Target, coiled-coil-helix-coiled-coil-helix domain-containing protein 7 (CHCHD7): MSRNVQRLRDHDTNPCLAETDASRQCMDDNNYRKDMCASYFLKYKNCRKFWHAIMIQRRRDDVKPNMPTADERENILKSIGGTPY
Starting binder, a nanobody: QVQLQESGGGLVQAGGSLRLSCAASGRDLIPIDMGWYRQAPGKERELVATIIAFTKIKYADSVRGRFTIARDNAKNTVYLQMNSLNPEDTAVYYCNARVLGLPNFDAYDYWGQGTQVTVSS

Predicted starting complex, target first:
């Protein structure tokens, strides 16, 4: 894997890696028909909105790193009772 | 609509303790930060303690070691245990929550009505 592809799949830098993979799998399973995968694309979009909102809040409060690490994100999702996307 | 319900304020002698609580209620919301600010007469509102993104805790220097903040995430309730109170802690204490609204995750700030804490010498 090239360095750039590894960074895109890095759990600490990509909070929506599972949603990306699920969307890709859906397209592969459905002959690349986008209309068959709309719910997966929506989950990915909402995943990105959610973690962006968290990052902005942490930046305002000077919490580093601004994007929570994978471990921090797992704890946040547990605290809210599951994924909100 | 989010509602913040504060309780636990009152009159206490110096050296005493109080426990404040604040519950956030509403539908389709995520209170990502919860905490306490205070305002004494003629002074600006100041941070006392806050829990940020469920994990990071900040305290004002003036209360560190005397006050403890904790959160019950299942109840969306934040608590402030105030020990070794002195007259300088006399203020109105306000609950604050930063809330993400579902489904778009827009951020909003909410404030409680405030609860009076009075510490007599």
């Amino acid at each position: 894997m090239s360095r750039n592809v590894q960074r895109l799949r890095d759990h600490d830098t990509n909070p929506c890696l599972a949603e990306t993979d699920a969307s890709r799998q859906c397209m592969d399973d459905n002959n690349y028909r986008k209309d068959m995968c709309a719910s997966y694309f929506l989950k990915y979009k909402n995943c990105r909105k959610f973690w962006h909102a968290i990052m902005i809040q942490r930046r305002r409060d000077d919490v580093k790193p601004n994007m929570p690490t994978a471990d921090e994100r797992e704890n946040i999702l547990k605290s809210i009772g599951g994924t909100p996307y | 609509q989010v509602q913040l319900q504060e309780s636990g304020g009152g009159l206490v002698q110096a050296g005493g303790s109080l426990r404040l609580s604040c519950a956030a209620s509403g539908r389709d919301l995520i209170p990502i930060d919860m905490g306490w600010y205070r305002q004494a007469p003629g002074k600006e509102r100041e941070l006392v303690a806050t829990i940020i993104a469920f994990t990071k805790i900040k305290y004002a220097d003036s209360v560190r070691g005397r006050f403890t903040i904790a959160r019950d995430n299942a109840k969306n309730t934040v608590y402030l245990q105030m020990n070794s109170l002195n007259p300088e802690d006399t203020a109105v204490y306000y609950c604050n929550a930063r809330v993400l609204g579902l489904p778009n995750f827009d951020a909003y700030d909410y404030w409680g009505q405030g609860t009076q804490v009075t510490v007599s010498s």

Residues are numbered straight along each chain, not by an antibody scheme. Both the structures and the binding outcomes on this page are computed estimates, and only experiments could confirm them.

The site lies mostly on target helices. One part is greasy: Phe50, Ala53, Ile54, Ile76 and Ile80, with Pro84 in a nearby loop. The other is polar and charged: Asn46, Lys49, Gln57, Arg58, Arg60, Asp61 and Ser79, with Val63 beside them in a loop.

In the starting model, all three of the binder's CDR loops touch the target. From CDR1, Ile30 rests against Phe50, Ile80 and Pro84, Ile32 meets Ile54 and Gln57, and Asp33 sits near the target's Asp61, which is also negative. From CDR2, Ile52 covers Asp61 and Val63, Ala53 touches Arg58, and Phe54 reaches Ile76, Ser79 and Ile80. From CDR3, Arg98 lies on Gln57, Leu100 on Phe50 and Ala53, and Phe105 on Asn46, Lys49, Phe50 and Pro84.

Each round changes the current lead, and a change is carried forward only if the result is predicted to be better.

## Round 1: Ile52 to Gly, Leu100 to Asp

The binder with Ile52 to Gly and Leu100 to Asp is predicted to be a much weaker hit than the current lead, so the starting design stays. Ile52 had covered Asp61 and Val63, and Leu100 had covered Phe50 and Ala53. The model finds no reliable placement for the new pair, so their contacts can't be read. A likely reason is that Gly52 has no side chain to offer, while Asp100 brings a charge to a greasy patch. The two effects can't be separated.

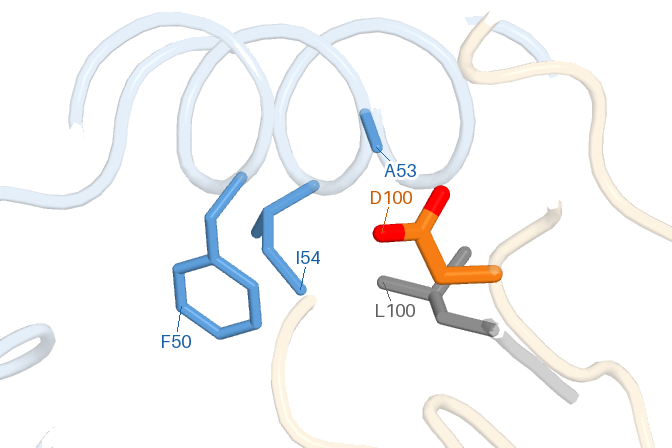
Leu100 to Asp in the binder, laid onto the earlier design's pose, with the old side chain gray, the new one orange and target residues Phe50, Ala53 and Ile54 blue. Each close-up shows one of several predicted models, with close polar atoms joined by dashes; some don't hold up in repeat predictions, and the text doesn't count them.

## Round 2: Ile52 to His, Pro103 to Leu

For Ile52 to His with Pro103 to Leu, the model expects binding to fall, and the lead doesn't change. His52 still touches Asp61 and now hydrogen-bonds to it, but gives up Val63. In CDR3, Pro103 only grazed Asn46, and Leu103 has no lasting contact. Elsewhere, Phe54 loses Ser79, and so does the hydrogen bond from the framework residue Asn73. That lost bond may contribute, but the contacts explain the drop only in part.

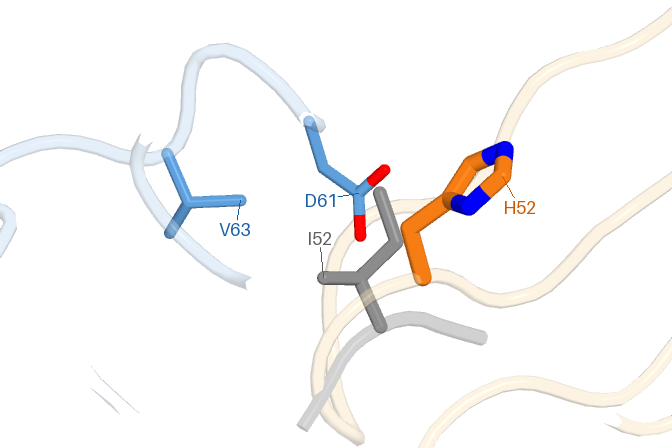
Ile52 to His in the binder, beside target residues Asp61 and Val63.

## Round 3: Ile52 to Lys, Leu102 to Ile, Asn104 to Asp

One would expect the variant with Ile52 to Lys, Leu102 to Ile and Asn104 to Asp to bind the target more tightly than the current lead. All three changes are carried forward. Lys52 stays against Asp61 while letting go of Val63. Asp104 forms a salt bridge with Lys49, which Asn104 had only brushed. Ile102 skims Pro84, just as Leu102 did. Lys56 also gains a hydrogen bond to the backbone of Asp61, though Ala53 loses Arg58 and Phe54 trades Ser79 for Ile54. The likely gain is in charge: the binder now sets a positive residue by Asp61 and a negative one by Lys49. The round doesn't show which change matters most.

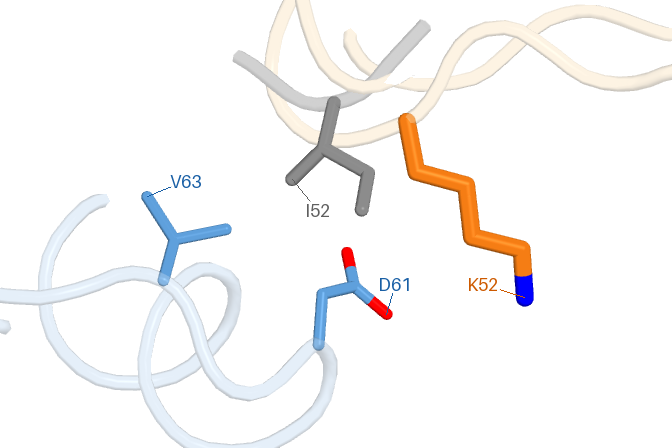
Ile52 to Lys in the binder, beside target residues Asp61 and Val63.

## Round 4: Arg98 to Asp, Phe105 to Thr

From what the model says, Arg98 to Asp with Phe105 to Thr likely diminishes binding by a wide margin, and the round 3 design remains the lead. Arg98 had hydrogen-bonded to Gln57, with Arg60's matching charge close by. Phe105 had spread over Asn46, Lys49, Phe50 and Pro84. Neither replacement settles into a dependable position. Thr105 is small and partly polar, so it probably can't replace the broad greasy surface of the ring, though Asp98 may share the blame.

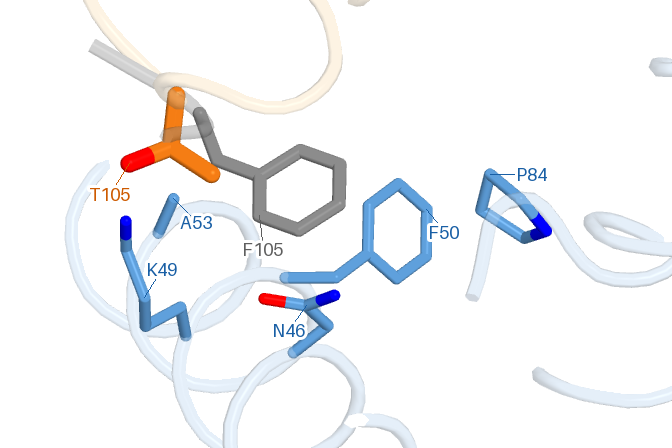
Phe105 to Thr in the binder, beside target residues Asn46, Lys49, Phe50, Ala53 and Pro84.

## Round 5: Ile30 to Thr, Phe105 to Ile

The binder with Ile30 to Thr and Phe105 to Ile is predicted to be a much weaker hit than the current lead, which stays in place. Ile30 had pressed against Phe50, Ile80 and Pro84, and Phe105 shares two of those neighbors, Phe50 and Pro84. The model is unsure where Thr30 and Ile105 go. Both changes shrink the greasy surface facing the same patch, which may be why the prediction drops so far.

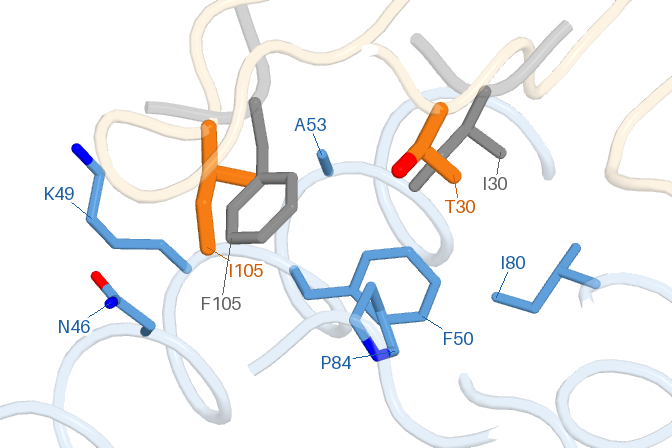
Ile30 to Thr and Phe105 to Ile in the binder, beside target residues Asn46, Lys49, Phe50, Ala53, Ile80 and Pro84.

## Round 6: Asp33 to Lys, Lys56 to Tyr, Arg98 to Tyr

For Asp33 to Lys, Lys56 to Tyr and Arg98 to Tyr together, the model expects binding to fall sharply, so none is kept. Lys33 is no longer a negative residue near Asp61, but it merely grazes Gln57. Tyr56 covers Asp61 and Val63 but loses the hydrogen bond Lys56 made to Asp61's backbone. Tyr98 only skims Gln57, where Arg98 had a hydrogen bond. There are gains too: Ile32 reaches Ala53, and the backbones of Pro103 and Asp104 hydrogen-bond to Asn46 and Lys49. Ile30 loses Ile80. On balance, these contacts don't account for so large a drop.

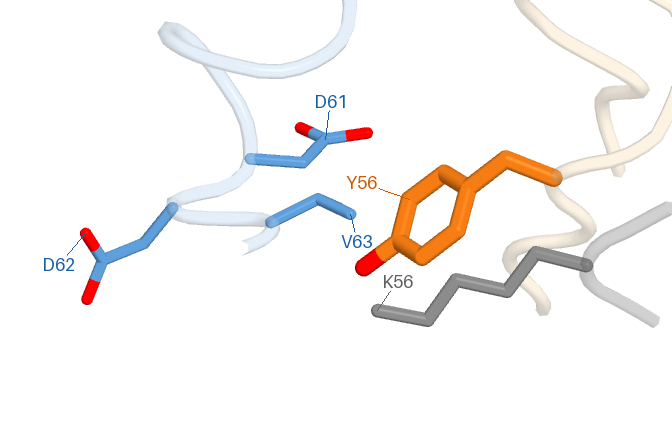
Lys56 to Tyr in the binder, beside target residues Asp61, Asp62 and Val63.

## Round 7: Lys52 to Arg, Ala107 to Tyr

One would expect the variant with Lys52 to Arg and Ala107 to Tyr to bind the target much more weakly than the current lead, which is kept. Arg52 forms a salt bridge with Asp61 but also sits near the positive Arg60. Tyr107 lies on Ala53 and hydrogen-bonds to its backbone, where Ala107 had only brushed Gln57. Asp33 gains a hydrogen bond to Gln57, and Phe54 loses Ile54. Repulsion between Arg52 and Arg60 may cost something, but most of the drop is unexplained.

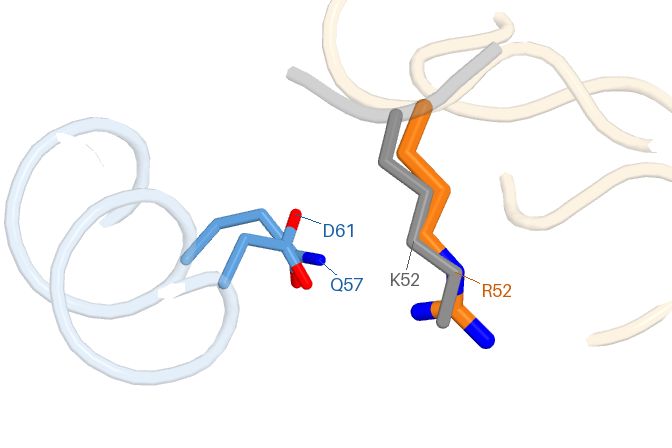
Lys52 to Arg in the binder, beside target residues Gln57 and Asp61.

## Round 8: Leu100 to Lys, Phe105 to Leu, Ala107 to Leu

From what the model says, Leu100 to Lys, Phe105 to Leu and Ala107 to Leu likely diminish binding greatly as a set, and the lead stands. Leu100 had covered Phe50 and Ala53, Phe105 had covered Asn46, Lys49, Phe50 and Pro84, and Ala107 had little contact beyond a light touch on Gln57. None of the three new side chains can be placed with confidence. Lys100 would bring a charge to greasy neighbors, and Leu105 lacks an aromatic ring. Either could plausibly hurt.

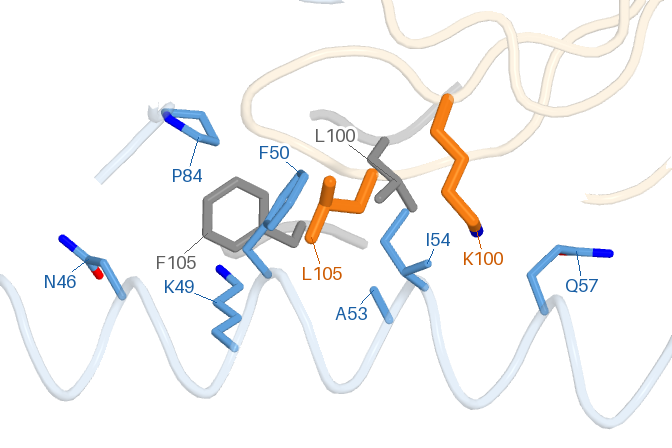
Leu100 to Lys and Phe105 to Leu in the binder, beside target residues Asn46, Lys49, Phe50, Ala53, Ile54, Gln57 and Pro84.

## Round 9: Ile30 to Val, Asp104 to Ser, Phe105 to Gly

The binder with Ile30 to Val, Asp104 to Ser and Phe105 to Gly is predicted to be a much weaker hit than the current lead, and nothing is carried forward. The lead used Ile30 against Phe50, Ile80 and Pro84, Asp104 in a salt bridge with Lys49, and Phe105 across Asn46, Lys49, Phe50 and Pro84. The new side chains have no trustworthy placement. Gly105 removes the whole ring and Ser104 removes the negative charge, so both losses may count. Ile to Val is a much milder change in size.

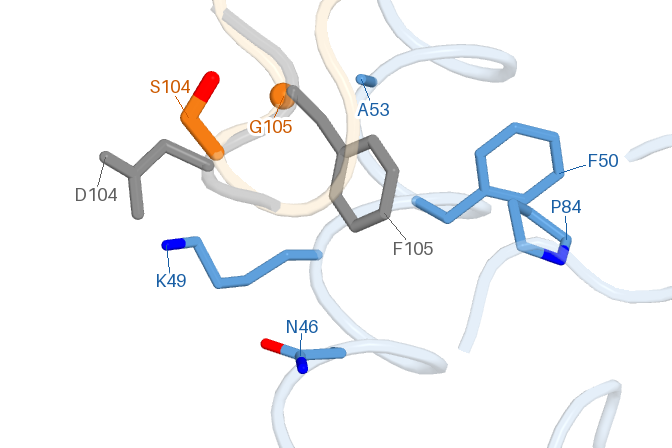
Asp104 to Ser and Phe105 to Gly in the binder, beside target residues Asn46, Lys49, Phe50, Ala53 and Pro84.

## Round 10: Ala53 to Asn, Phe54 to Trp

For Ala53 to Asn with Phe54 to Trp, the model expects binding to rise, and both changes join the lead. Ala53 had only light contact with Arg58, Asp61 and Val63, whereas Asn53 hydrogen-bonds to Asp61. Trp54 keeps Phe54's neighbors Ile54, Ile76 and Ile80, and adds Ser79. The larger aromatic surface and the new polar contact both fit the prediction, but they arrive together and can't be ranked.

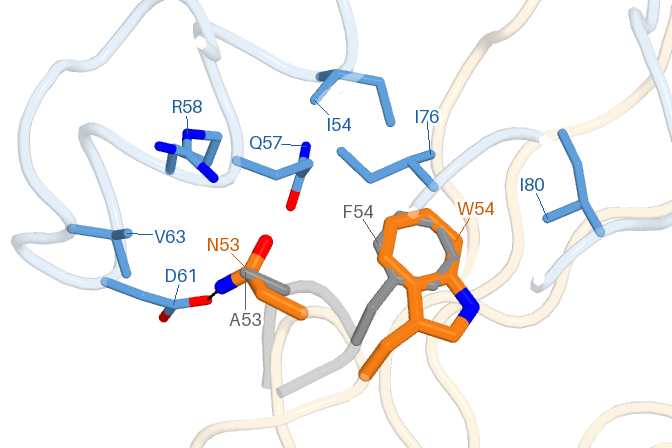
Ala53 to Asn and Phe54 to Trp in the binder, beside target residues Ile54, Gln57, Arg58, Asp61, Val63, Ile76 and Ile80.

## Round 11: Asp33 to Asn, Asn53 to Asp

One would expect the variant with Asp33 to Asn and Asn53 to Asp to bind the target more tightly than the current lead, so it becomes the new one. Asp33 had a salt bridge with Arg60 but sat close to the negative Asp61. Asn33 hydrogen-bonds to Asp61 instead. Asp53 gives up Asn53's hydrogen bond to Asp61, then forms a salt bridge with Arg58 and touches Val63. Lys56 gains Val63 but loses its bond to Asp61's backbone. The negative charge has in effect moved from beside Asp61 to beside Arg58, which probably suits the site better.

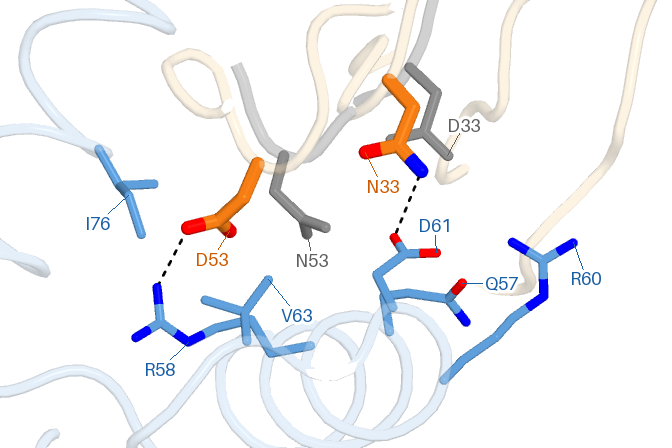
Asp33 to Asn and Asn53 to Asp in the binder, beside target residues Gln57, Arg58, Arg60, Asp61, Val63 and Ile76.

## Round 12: Arg98 to Lys, Phe105 to Trp

From what the model says, Arg98 to Lys with Phe105 to Trp likely has next to no effect on binding, and the round 11 design remains the lead. Lys98 rests on Gln57 without Arg98's hydrogen bond, and is still close to Arg60. Trp105 keeps all of Phe105's neighbors and adds a hydrogen bond to Asn46. Ile32 gains Ile54, but Asp53 and Lys56 both lose Val63, and Asp104 loses its salt bridge with Lys49. Trp105 keeps the aromatic character, and its gains may simply offset the losses.

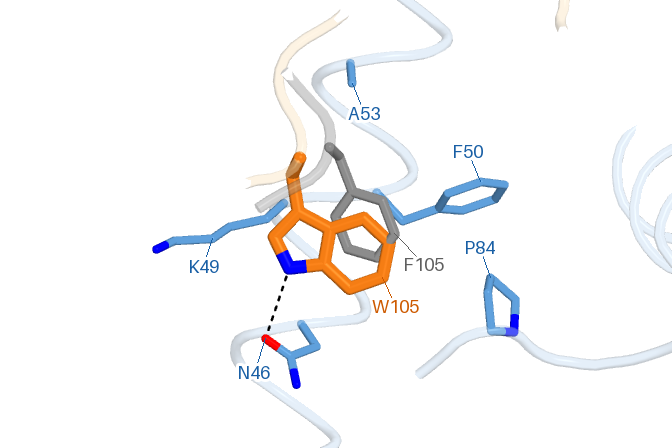
Phe105 to Trp in the binder, beside target residues Asn46, Lys49, Phe50, Ala53 and Pro84.

## Round 13: Asp53 to Thr, Asp109 to Tyr

The binder with Asp53 to Thr and Asp109 to Tyr is predicted to be a weaker hit than the current lead, which doesn't change. Asp53 had a salt bridge with Arg58 and touched Val63, while Thr53 touches Ile76 instead. Asp109 had no lasting contact, and Tyr109 hydrogen-bonds to Arg60. Trp54 shifts toward Gln57, Arg58 and Asp61, leaving Ser79 and Ile80, and Asn33 loses its bond to Asp61. Thr53 has no charge to pair with Arg58, which is a likely part of the cost.

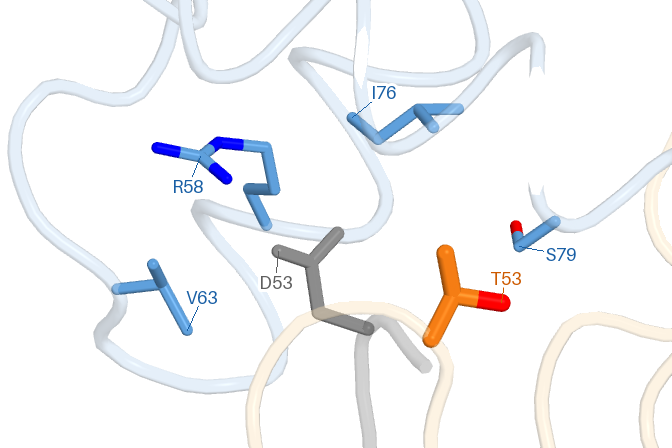
Asp53 to Thr in the binder, beside target residues Arg58, Val63, Ile76 and Ser79.

## Round 14: Arg98 to Tyr, Phe105 to Thr, Ala107 to Thr

For Arg98 to Tyr, Phe105 to Thr and Ala107 to Thr together, the model expects binding to fall, and the lead is kept. Tyr98 holds the hydrogen bond to Gln57 and lies against it. Thr105 touches only Lys49 and Ala53, so Phe105's contacts with Asn46, Phe50 and Pro84 are gone. Thr107 loses Ala107's faint touch on Gln57. Ile32 gains Ile54, Ile102 gains Pro84, and Pro103's backbone hydrogen-bonds to Lys49. These gains apparently don't make up for the missing ring, although three changes are mixed here.

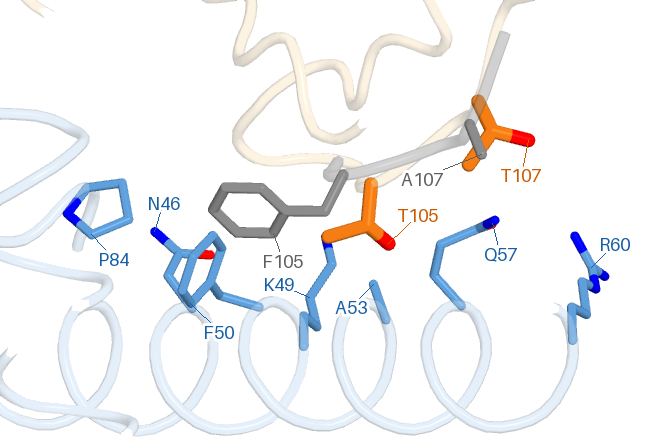
Phe105 to Thr and Ala107 to Thr in the binder, beside target residues Asn46, Lys49, Phe50, Ala53, Gln57, Arg60 and Pro84.

## Round 15: Ile32 to Pro, Arg98 to Met

One would expect the variant with Ile32 to Pro and Arg98 to Met to bind the target much more weakly than the current lead, so neither change is kept. Both original residues meet Gln57: Ile32 lies against it and Arg98 hydrogen-bonds to it. The model can't place Pro32 or Met98 reliably. With no readable new contacts, the size of the drop has no clear explanation, and it can't be assigned to either change.

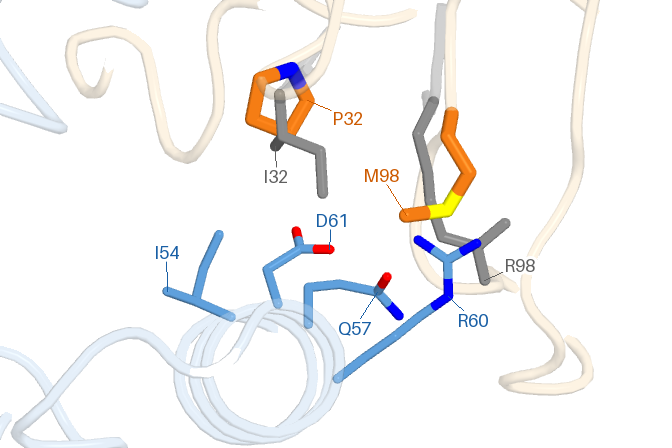
Ile32 to Pro and Arg98 to Met in the binder, laid onto the earlier design's pose, beside target residues Ile54, Gln57, Arg60 and Asp61.

## Round 16: Arg98 to Asn, Ile102 to Phe

From what the model says, Arg98 to Asn with Ile102 to Phe likely leaves binding about where it was, and the lead stays as it is. Asn98 only grazes Gln57, losing Arg98's hydrogen bond, but it also removes a positive charge from near Arg60. Phe102 lies firmly on Pro84, which Ile102 had barely reached, and Ile32 gains Ile54. The added greasy contact may balance the lost polar one.

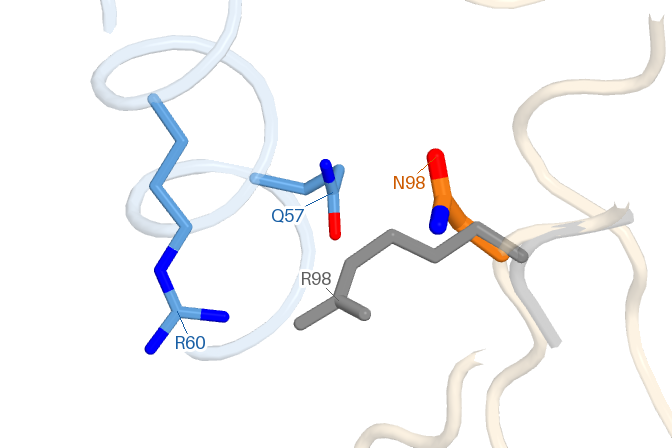
Arg98 to Asn in the binder, beside target residues Gln57 and Arg60.

## Where the design ends up

The best design is the one from round 11. It differs from the start by Asp33 to Asn, Ile52 to Lys, Ala53 to Asp, Phe54 to Trp, Leu102 to Ile and Asn104 to Asp, and is predicted to bind far better than the starting design.

Final binder: QVQLQESGGGLVQAGGSLRLSCAASGRDLIPINMGWYRQAPGKERELVATIKDWTKIKYADSVRGRFTIARDNAKNTVYLQMNSLNPEDTAVYYCNARVLGIPDFDAYDYWGQGTQVTVSS

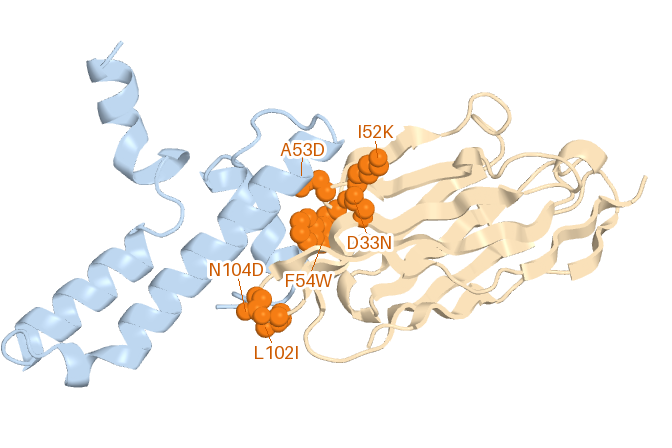
The whole final complex, with the target pale blue, the binder pale orange and the side chains that differ from the start shown as orange spheres.

## What this target wants from a binder

For the greasy patch, the predictions favor large, nonpolar side chains. Position 105 wants an aromatic ring: Phe works and Trp holds level, while every round with Thr, Ile, Leu or Gly there does worse. Leu100 is best left alone, since both rounds that put a charge there drop sharply. Ile30 looks worth keeping too, but it was only changed alongside Phe105, so its own weight is unknown. Trp54 suits the isoleucines at 54, 76 and 80, though it arrived together with Asn53.

For the charged part, the predictions favor matching each charge with its opposite. Lys52 faces Asp61, and Gly, His and Arg at that position all appear in weaker designs. Asp53 pairs with Arg58, and Asn33 bonds to Asp61 without adding a negative charge beside it. Asp104 can pair with Lys49, but round 12 holds level without that salt bridge, so it may help without being essential.

Position 98 is more tolerant. Lys and Asn appear in designs that hold level, so Arg98's hydrogen bond to Gln57 doesn't seem essential. Asp, Tyr and Met appear only in weaker designs, always with other changes.

The main things to avoid are charges against Phe50 and Ala53, a small or non-aromatic residue at 105, and a negative residue close to Asp61. Most rounds combine changes, so testing them one at a time would show which of these preferences stand on their own.